Scientist: The target is a MobA-like NTP transferase domain-containing protein from Paraglaciecola.

Target sequence: MKTELILLAAGQSKRFGGIKQLTDIHGQPMICHCLSQYRQGEKWLTGITNGYVMLGANAELINEVLPNNITRYVASSWQLGMGHTLAESMHLTAIDTTHVLIALADQVALTQNLVIKMLQKLNKYPQHIIAAKYAGVVGAPTIFPTQYFSQLSQLKGDKGAKTMLQQYSQQVIGLTMPEAALDVDTPDDLKFV

Starting minibinder: SEEERVRRYIRREGARRLFNNGADLTPQEFLAKVKRAARETGVPVGVVWAVFRQAYLALKAAL

Predicted starting complex, target first:
Amino acid sequence: MKTELILLAAGQSKRFGGIKQLTDIHGQPMICHCLSQYRQGEKWLTGITNGYVMLGANAELINEVLPNNITRYVASSWQLGMGHTLAESMHLTAIDTTHVLIALADQVALTQNLVIKMLQKLNKYPQHIIAAKYAGVVGAPTIFPTQYFSQLSQLKGDKGAKTMLQQYSQQVIGLTMPEAALDVDTPDDLKFV
Amino acid sequence: SEEERVRRYIRREGARRLFNNGADLTPQEFLAKVKRAARETGVPVGVVWAVFRQAYLALKAAL
């Protein structure tokens, strides 16, 4: 299995009132804090072969805080919504990648141990979609096997992969993860960090 | 179908020629080939990418 991380960080964060991804979380920019949960030091976690960050809004400023050894791309379609950004990110995967781990750069409560549990679940069920489950729904982080790449590569709109998770609900294994329910959208959300 | 149109493009160009006889392609080199085919066929990049990826992997497995 070859699993690539795609960390989506292209949104404008209009309701936050600033560049959300640069907000301090435990002594680091938010994007760096979130990225670090998929790493052990300067290496990817076992089970993640490679990874990259998809930037859009404020890409130049966010790029300056990312580690030098992390690949990043600017999504040309970021203004069209999350679906377009995700589709564009799929076109940048290594051709022999068998799985993509799609993650958001604002889920500040996720931990390295939770990511390890997702990767362990993938090892047991390599042909299933593995998704974080919280509050009765499934969502990011989500691991898709290669049979879903054609549909991911054609996503449009602003819903990301949400419609696909509903469409393929019988193929989704949810990992209970209330930590994934916390996403930072406004400054007030920081009080729960 | 759009997929069939892309498959016809691959047959017309020749898969070995199109994919550099199975050489390792970077994602950027691969995407450049996808974008050229999308312009020539009128098929969306995402559809072309998916069909090209399957054809390239099949070629590499056969070599």
């Amino acid at each position: 299995m070859k699993t690539e991380l795609i960390l989506l960080a292209a949104g404008q964060s209009k309701r936050f009132g600033g560049i959300k991804q640069l907000t301090d979380i435990h002594g680091q920019p938010m994007i760096c804090h979130c990225l670090s949960q998929y790493r052990q030091g300067e290496k990817w976690l076992t089970g993640i072969t490679n990874g990259y960050v998809m930037l859009g809004a404020n890409a130049e400023l966010i790029n300056e805080v990312l580690p030098n050894n992390i690949t990043r791309y600017v999504a040309s379609s970021w203004q069209l919504g999350m679906g377009h950004t995700l589709a564009e990110s799929m076109h940048l995967t290594a051709i022999d990648t068998t799985h993509v781990l799609i993650a958001l750069a604002d889920q500040v409560a996720l931990t390295q141990n939770l990511v390890i549990k997702m990767l362990q679940k993938l090892n047991k069920y390599p042909q299933h979609i593995i998704a974080a489950k919280y509050a009765g729904v499934v969502g990011a982080p989500t691991i898709f096997p290669t049979q879903y790449f054609s549909q991911l590569s054609q996503l449009k709109g602003d819903k990301g992969a949400k419609t696909m998770l509903q469409q393929y609900s019988q193929q989704v294994i949810g990992l209970t993860m209330p930590e994934a329910a916390l996403d930072v959208d406004t400054p007030d959300d920081l009080k729960f960090v | 179908s759009e997929e069939e149109r892309v498959r016809r493009y691959i047959r017309r160009e020749g898969a070995r020629r199109l994919f550099n006889n199975g050489a390792d392609l970077t994602p950027q080199e691969f995407l450049a080939k996808v974008k050229r085919a999308a312009r020539e066929t009128g098929v969306p990049v995402g559809v072309v990418w998916a069909v090209f990826r399957q054809a390239y992997l099949a070629l590499k497995a056969a070599l």

All structures and binding outcomes here are computed predictions, not laboratory measurements.

The first design is Leu31Arg/Gly46Ala/Ala50Tyr. Binder Leu31 rests against target His91, Gly46 makes a backbone hydrogen bond to target Ser153, and Ala50 touches target Ser150. What happens?

Colleague: Predicted affinity is far lower, and the binder cannot be placed reliably. Gly46 may sit too close to the target to allow a side chain, but any of the three mutations could be responsible. The starting sequence remains the working design.

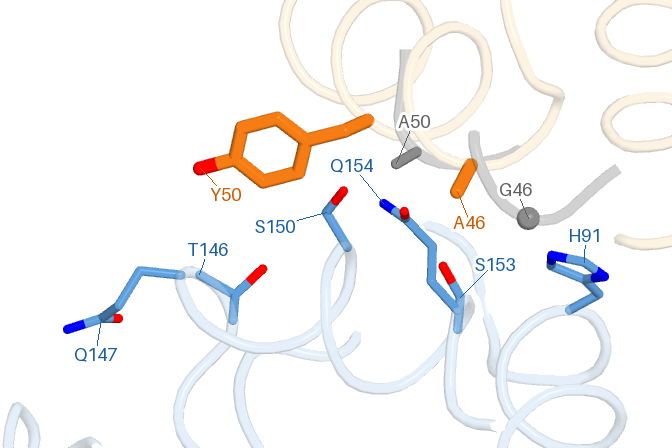
Gly46Ala/Ala50Tyr near target His91, Ser150 and Ser153, with old side chains gray, new ones orange and target residues blue. Dashes in these pictures mark polar contacts in a single prediction; some don't hold up in repeat predictions, and the text doesn't count them.

Scientist: What about Pro27Gly/Ala50Asn/Tyr56Met? Pro27, in binder helix 3, meets target Leu92 and Thr93. In helix 4, Ala50 meets target Ser150 and Tyr56 target Ile95.

Colleague: That gives a large predicted loss, with no dependable picture of the new contacts. Replacing rigid proline with flexible glycine could loosen the helix and remove nonpolar contact.

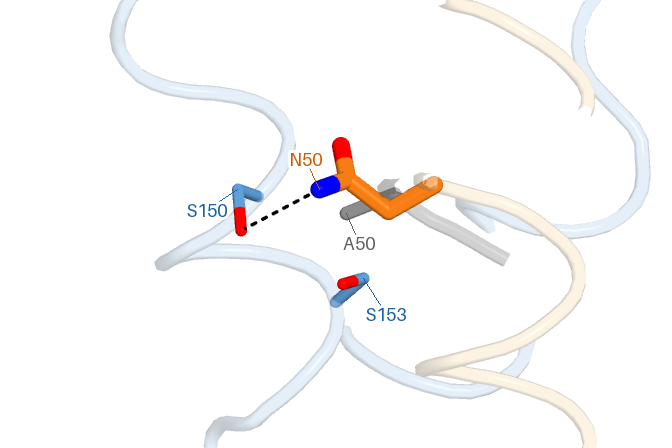
Ala50Asn beside target Ser150 and Ser153.

Scientist: Next is Gly46Leu/Arg53Met. Gly46 bonds to target Ser153. Arg53, also in helix 4, hydrogen-bonds to the target's Thr146 and its backbone at Ile95 and Thr97, while lying against its Phe149.

Colleague: Predicted affinity drops sharply, and no clear binding arrangement emerges. Methionine cannot supply arginine's side-chain hydrogen bonds, and leucine may crowd target Ser153.

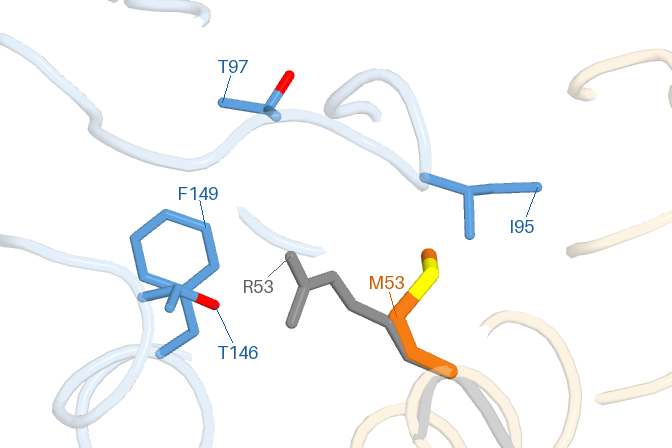
Arg53Met overlaid on the working design's pose, with target Ile95, Thr97, Thr146 and Phe149.

Scientist: And Ala50Lys/Tyr56Arg, at the positions touching target Ser150 and Ile95?

Colleague: The predicted loss is large, and the binder's placement is uncertain. A charged arginine may be a poorer partner for the target's nonpolar Ile95 than a tyrosine ring, though the lysine could also be responsible.

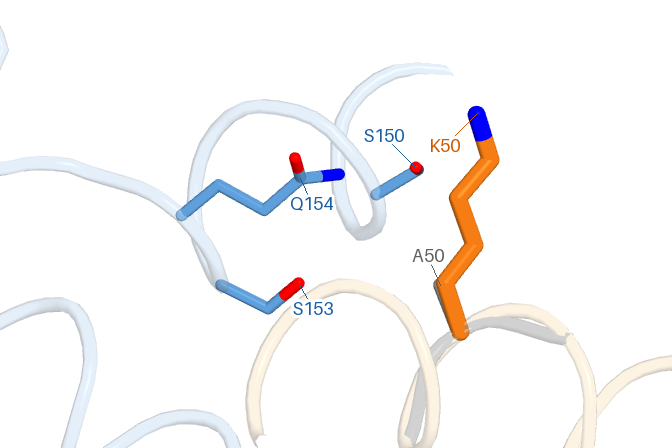
Ala50Lys overlaid on the working design's pose, near target Ser150, Ser153 and Gln154.

Scientist: How does Gly46Tyr/Trp49Met fare? Gly46 has its bond to target Ser153, and Trp49 nestles among target Met90, His91, Phe149 and Ser153.

Colleague: Predicted affinity is much lower, without a trustworthy complex. Tryptophan's broad ring bridges two helical stretches of the target, which a slender methionine probably does less well. Tyrosine at binder position 46 may also obstruct the approach.

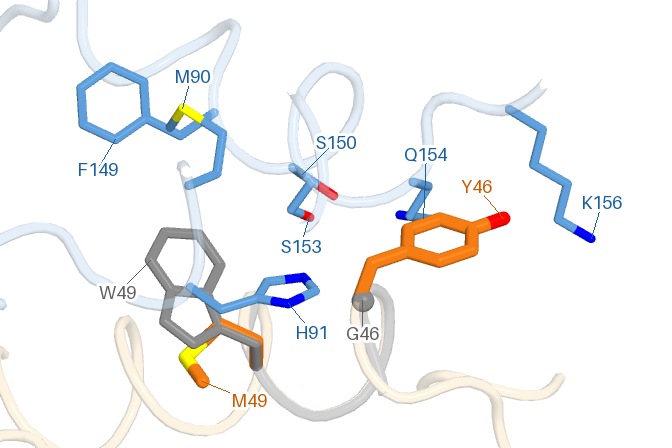
Gly46Tyr/Trp49Met overlaid on the working design's pose, among target Met90, His91, Phe149 and Ser153.

Scientist: Consider Gln28Met/Ala50Leu/Leu57Pro. Gln28 hydrogen-bonds to Tyr73 on a target strand, while Ala50 touches target Ser150 and Leu57 target Ile95.

Colleague: It brings a large predicted loss and leaves the interface unresolved. Proline lacks the backbone hydrogen that a helix uses for bonding, so it may distort helix 4. Methionine also gives up glutamine's polar amide.

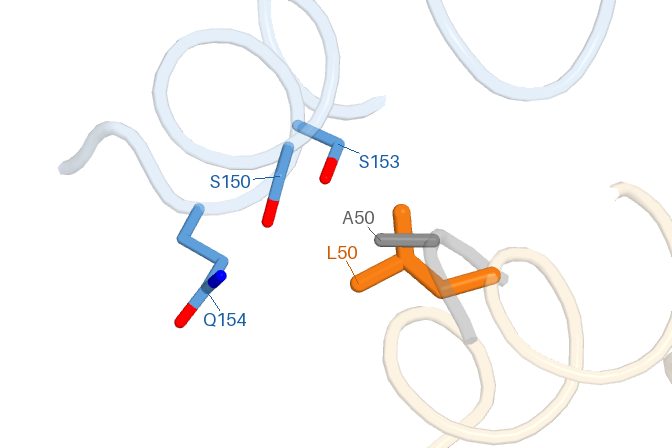
Ala50Leu with target Ser150, Ser153 and Gln154.

Scientist: What of Pro27Phe/Val47Asn/Ala50Asn? Pro27 lies against target Leu92 and Thr93, Val47 against target Gln154, and Ala50 against target Ser150.

Colleague: Predicted affinity falls steeply, and no reliable contacts are available to explain it. Phenylalanine might be too bulky for proline's spot, and two asparagines might weaken helix 4.

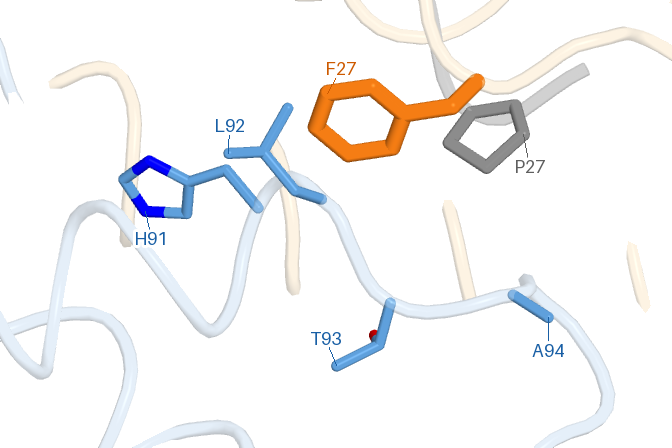
Pro27Phe overlaid on the working design's pose, beside target His91, Leu92, Thr93 and Ala94.

Scientist: Next is Phe30Ile/Ala50Trp. Phe30, in helix 3, contacts target Ile95, and Ala50 contacts target Ser150.

Colleague: This is a large predicted gain, and it becomes the working design. Ile30 still meets target Ile95, while Trp50 reaches target Phe149 as well as Ser150. Binder Arg53 gains packing against target Ile95 but loses its hydrogen bond to target Thr146.

The tryptophan ring plausibly covers surface that alanine leaves open, although the two mutations are not separated here. Tyrosine and leucine at binder position 50 appear in designs with large predicted losses, so either tryptophan's particular shape matters or the accompanying mutations mask a benefit.

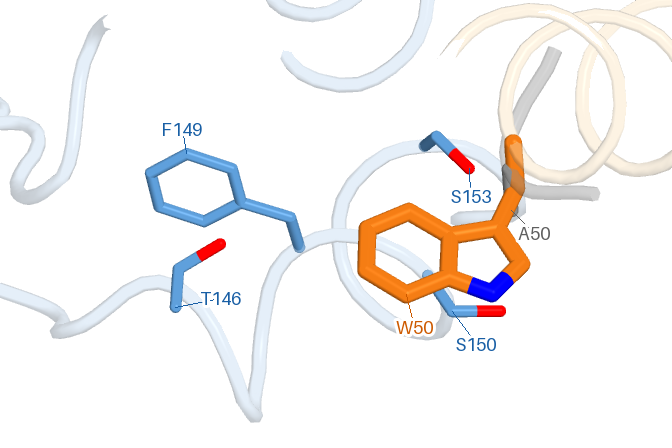
Ala50Trp with target Thr146, Phe149, Ser150 and Ser153.

Scientist: From there, what does Gly46Leu/Trp49Leu/Trp50Gln do? Gly46 bonds to target Ser153. Trp49 sits among target Met90, His91, Phe149 and Ser153, with a hydrogen bond to the His91 backbone, and Trp50 covers target Phe149 and Ser150.

Colleague: Predicted affinity is far lower, with no settled position for the binder. Removing both rings probably strips away much of the packing around target Phe149, and leucine may not fit in glycine's place.

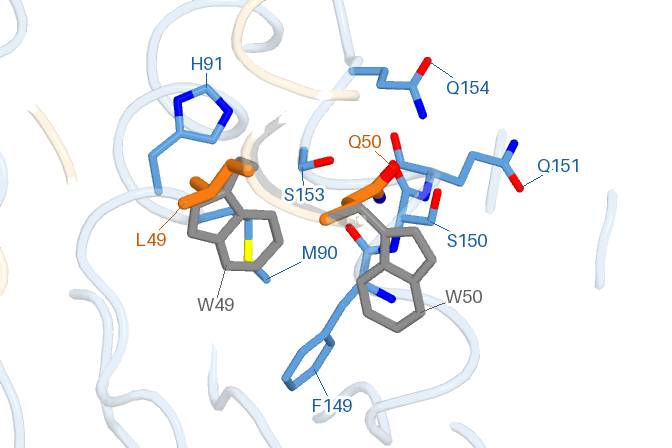
Trp49Leu/Trp50Gln overlaid on the working design's pose, near target Met90, His91, Phe149 and Ser150.

Scientist: And Gln28Arg/Ile30Phe/Lys35Glu? Gln28 touches and hydrogen-bonds to target Tyr73, Ile30 meets target Ile95, and Lys35, in helix 3, has no consistent target contact.

Colleague: Predicted affinity is higher, making this the working design. Arg28 lies against target Tyr73 without the hydrogen bond, the restored Phe30 meets target Ile95, and Glu35 finds no steady partner on the target. Binder Arg53 regains its bond to target Thr146 and gives up its packing against Ile95.

These contacts do not single out a cause. Ile30 is evidently dispensable, however, which suggests that Trp50 drives the earlier predicted gain.

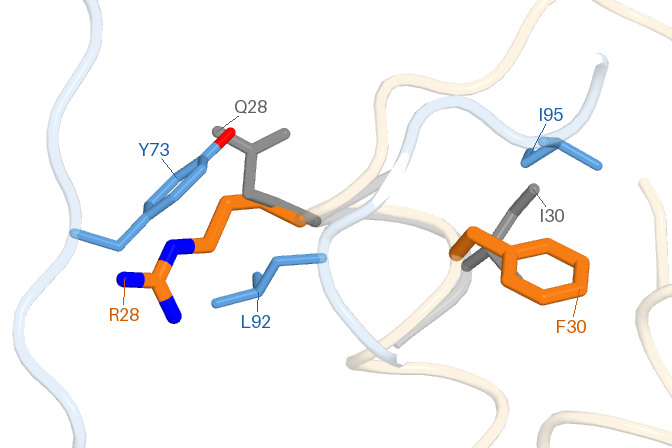
Gln28Arg/Ile30Phe with target Tyr73, Leu92 and Ile95.

Scientist: How about Pro27Ala/Arg28Gln/Phe30Val? Pro27 contacts target Leu92 and Thr93, Arg28 target Tyr73, and Phe30 target Ile95.

Colleague: That is a predicted loss, so the working design stays. Ala27 only grazes the target from His91 to Ile95, and Gln28 hardly reaches target Tyr73. Val30 keeps contact with target Ile95, but binder Trp49 loses its bond to the target's His91 backbone. Smaller side chains may seat helix 3 less snugly.

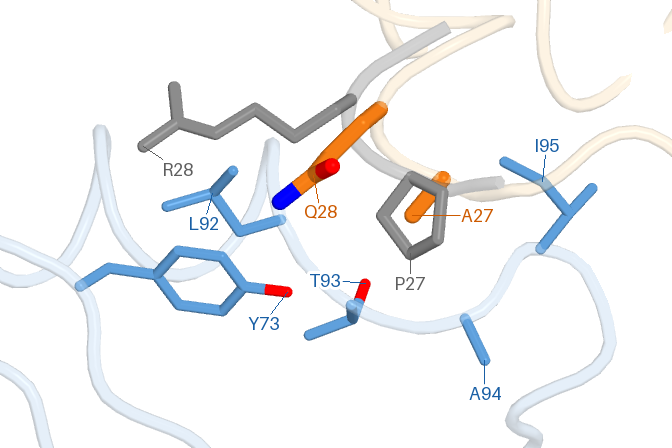
Pro27Ala/Arg28Gln near target Tyr73, Leu92 and Thr93.

Scientist: Then comes Val6Ala/Glu13Gln/Gly22Ala. Val6 and Glu13 are in binder helix 1, Gly22 is in a loop, and none keeps steady contact with the target.

Colleague: Predicted affinity is essentially unchanged, and the mutations are not carried forward. The replacements also make no lasting target contact, which probably explains the tolerance.

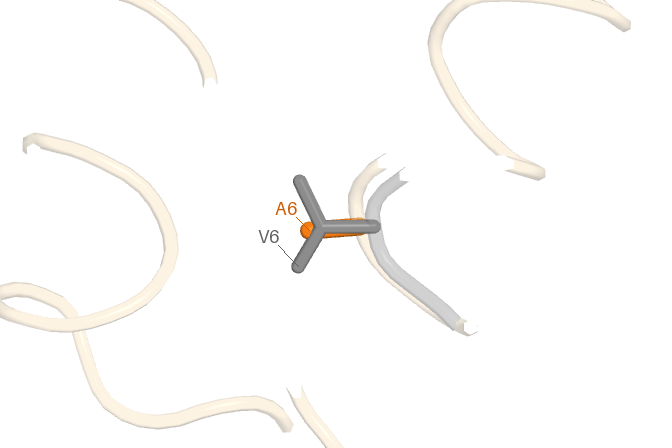
Val6Ala, with no target residue close enough to draw.

Scientist: What happens with Pro27Trp/Arg28Phe/Tyr56Leu? Pro27 adjoins target Leu92 and Thr93, Arg28 target Tyr73, and Tyr56 target Ile95.

Colleague: A large predicted loss follows, with no convincing bound structure. Designs with smaller and larger residues at binder position 27 all fare worse, suggesting that proline's compact, rigid ring suits the spot, though it never changes alone.

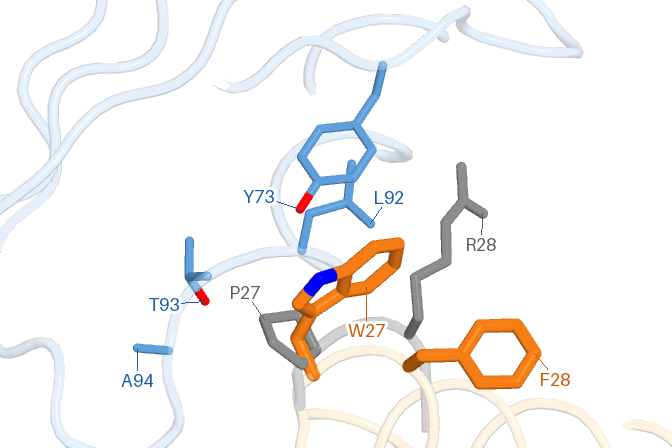
Pro27Trp/Arg28Phe beside target Tyr73, Leu92, Thr93 and Ala94.

Scientist: And Val45Ala/Gly46Pro/Arg53Lys, all in helix 4? Val45 touches target His91 and Gly46 bonds to target Ser153. Arg53 bonds to target Ile95, Thr97 and Thr146 and rests on target Phe149.

Colleague: Predicted affinity is much lower, and the binding geometry is unclear. Lysine keeps the positive charge but probably cannot span the same partners as arginine's flat, branched tip. Proline could also disturb the backbone near target Ser153.

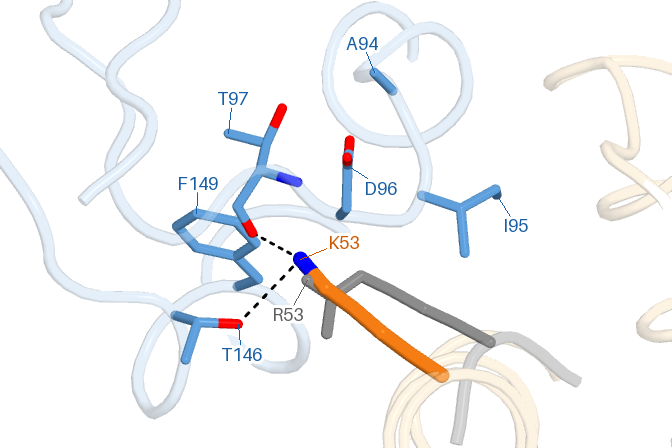
Arg53Lys among target Ile95, Thr97, Thr146 and Phe149.

Scientist: What about Leu25Asn/Leu31Ile/Arg53Glu? Leu25, in a binder loop, brushes target Ile95, and Leu31 meets target His91 and Leu92. Arg53 links the target's Ile95 and Thr97 backbone to its Thr146 and Phe149.

Colleague: The result is a large predicted loss, with no credible placement. Glutamate cannot donate hydrogen bonds to backbone carbonyls and might be repelled by target Asp96. The other two mutations may contribute.

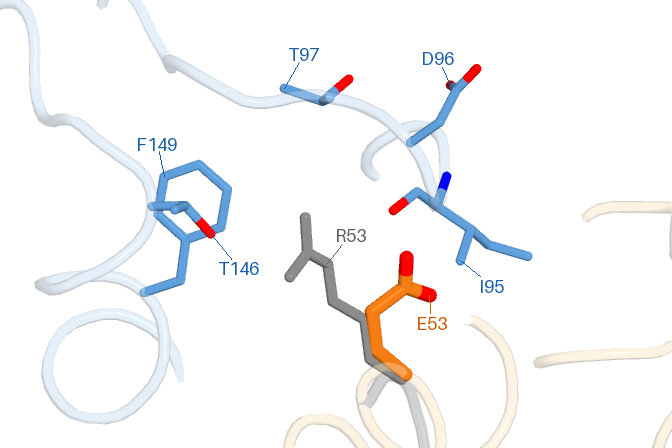
Arg53Glu overlaid on the working design's pose, near target Ile95, Asp96, Thr97 and Thr146.

Scientist: Which design is best overall?

Colleague: The one carrying Gln28Arg/Lys35Glu/Ala50Trp relative to the start. Its predicted affinity is far higher than the starting design's, and its interface is modelled with confidence.

Final sequence: SEEERVRRYIRREGARRLFNNGADLTPREFLAKVERAARETGVPVGVVWWVFRQAYLALKAAL

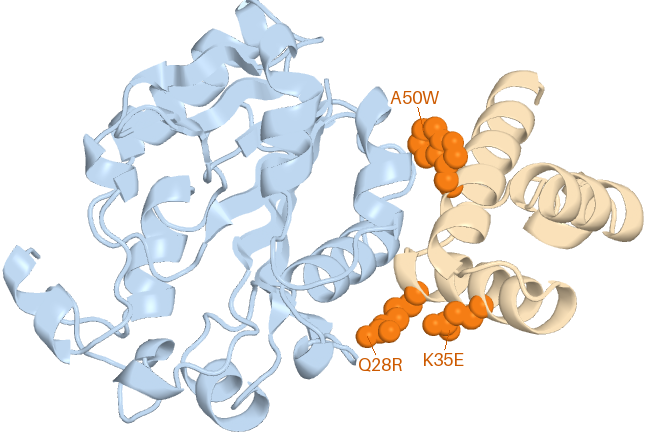
The final complex, with the target pale blue, the binder pale orange and the Gln28Arg/Lys35Glu/Ala50Trp side chains as orange spheres.

Scientist: So what does this target want from a binder?

Colleague: On binder helix 4, the predictions favor broad aromatic rings around target Phe149, with Trp49 also reaching target Met90 and His91, and Trp50 covering target Ser150. They favor tiny Gly46 beside target Ser153, and Arg53 donating hydrogen bonds to the target's loop backbone and Thr146. Binder Val45 and Val47 add compact contacts with target His91 and Gln154.

On helix 3, they favor rigid Pro27 and nonpolar Leu31 along target His91 to Thr93, with the long Arg28 against target Tyr73. Target Ile95 is best surrounded by hydrophobic or aromatic side chains, here binder Phe30, Tyr56 and Leu57, though isoleucine also serves at position 30.

The predictions argue against enlarging binder Gly46, replacing Pro27 or Arg53, shrinking the tryptophans, or putting proline into helix 4. Because every design combines mutations, each of these preferences remains an inference.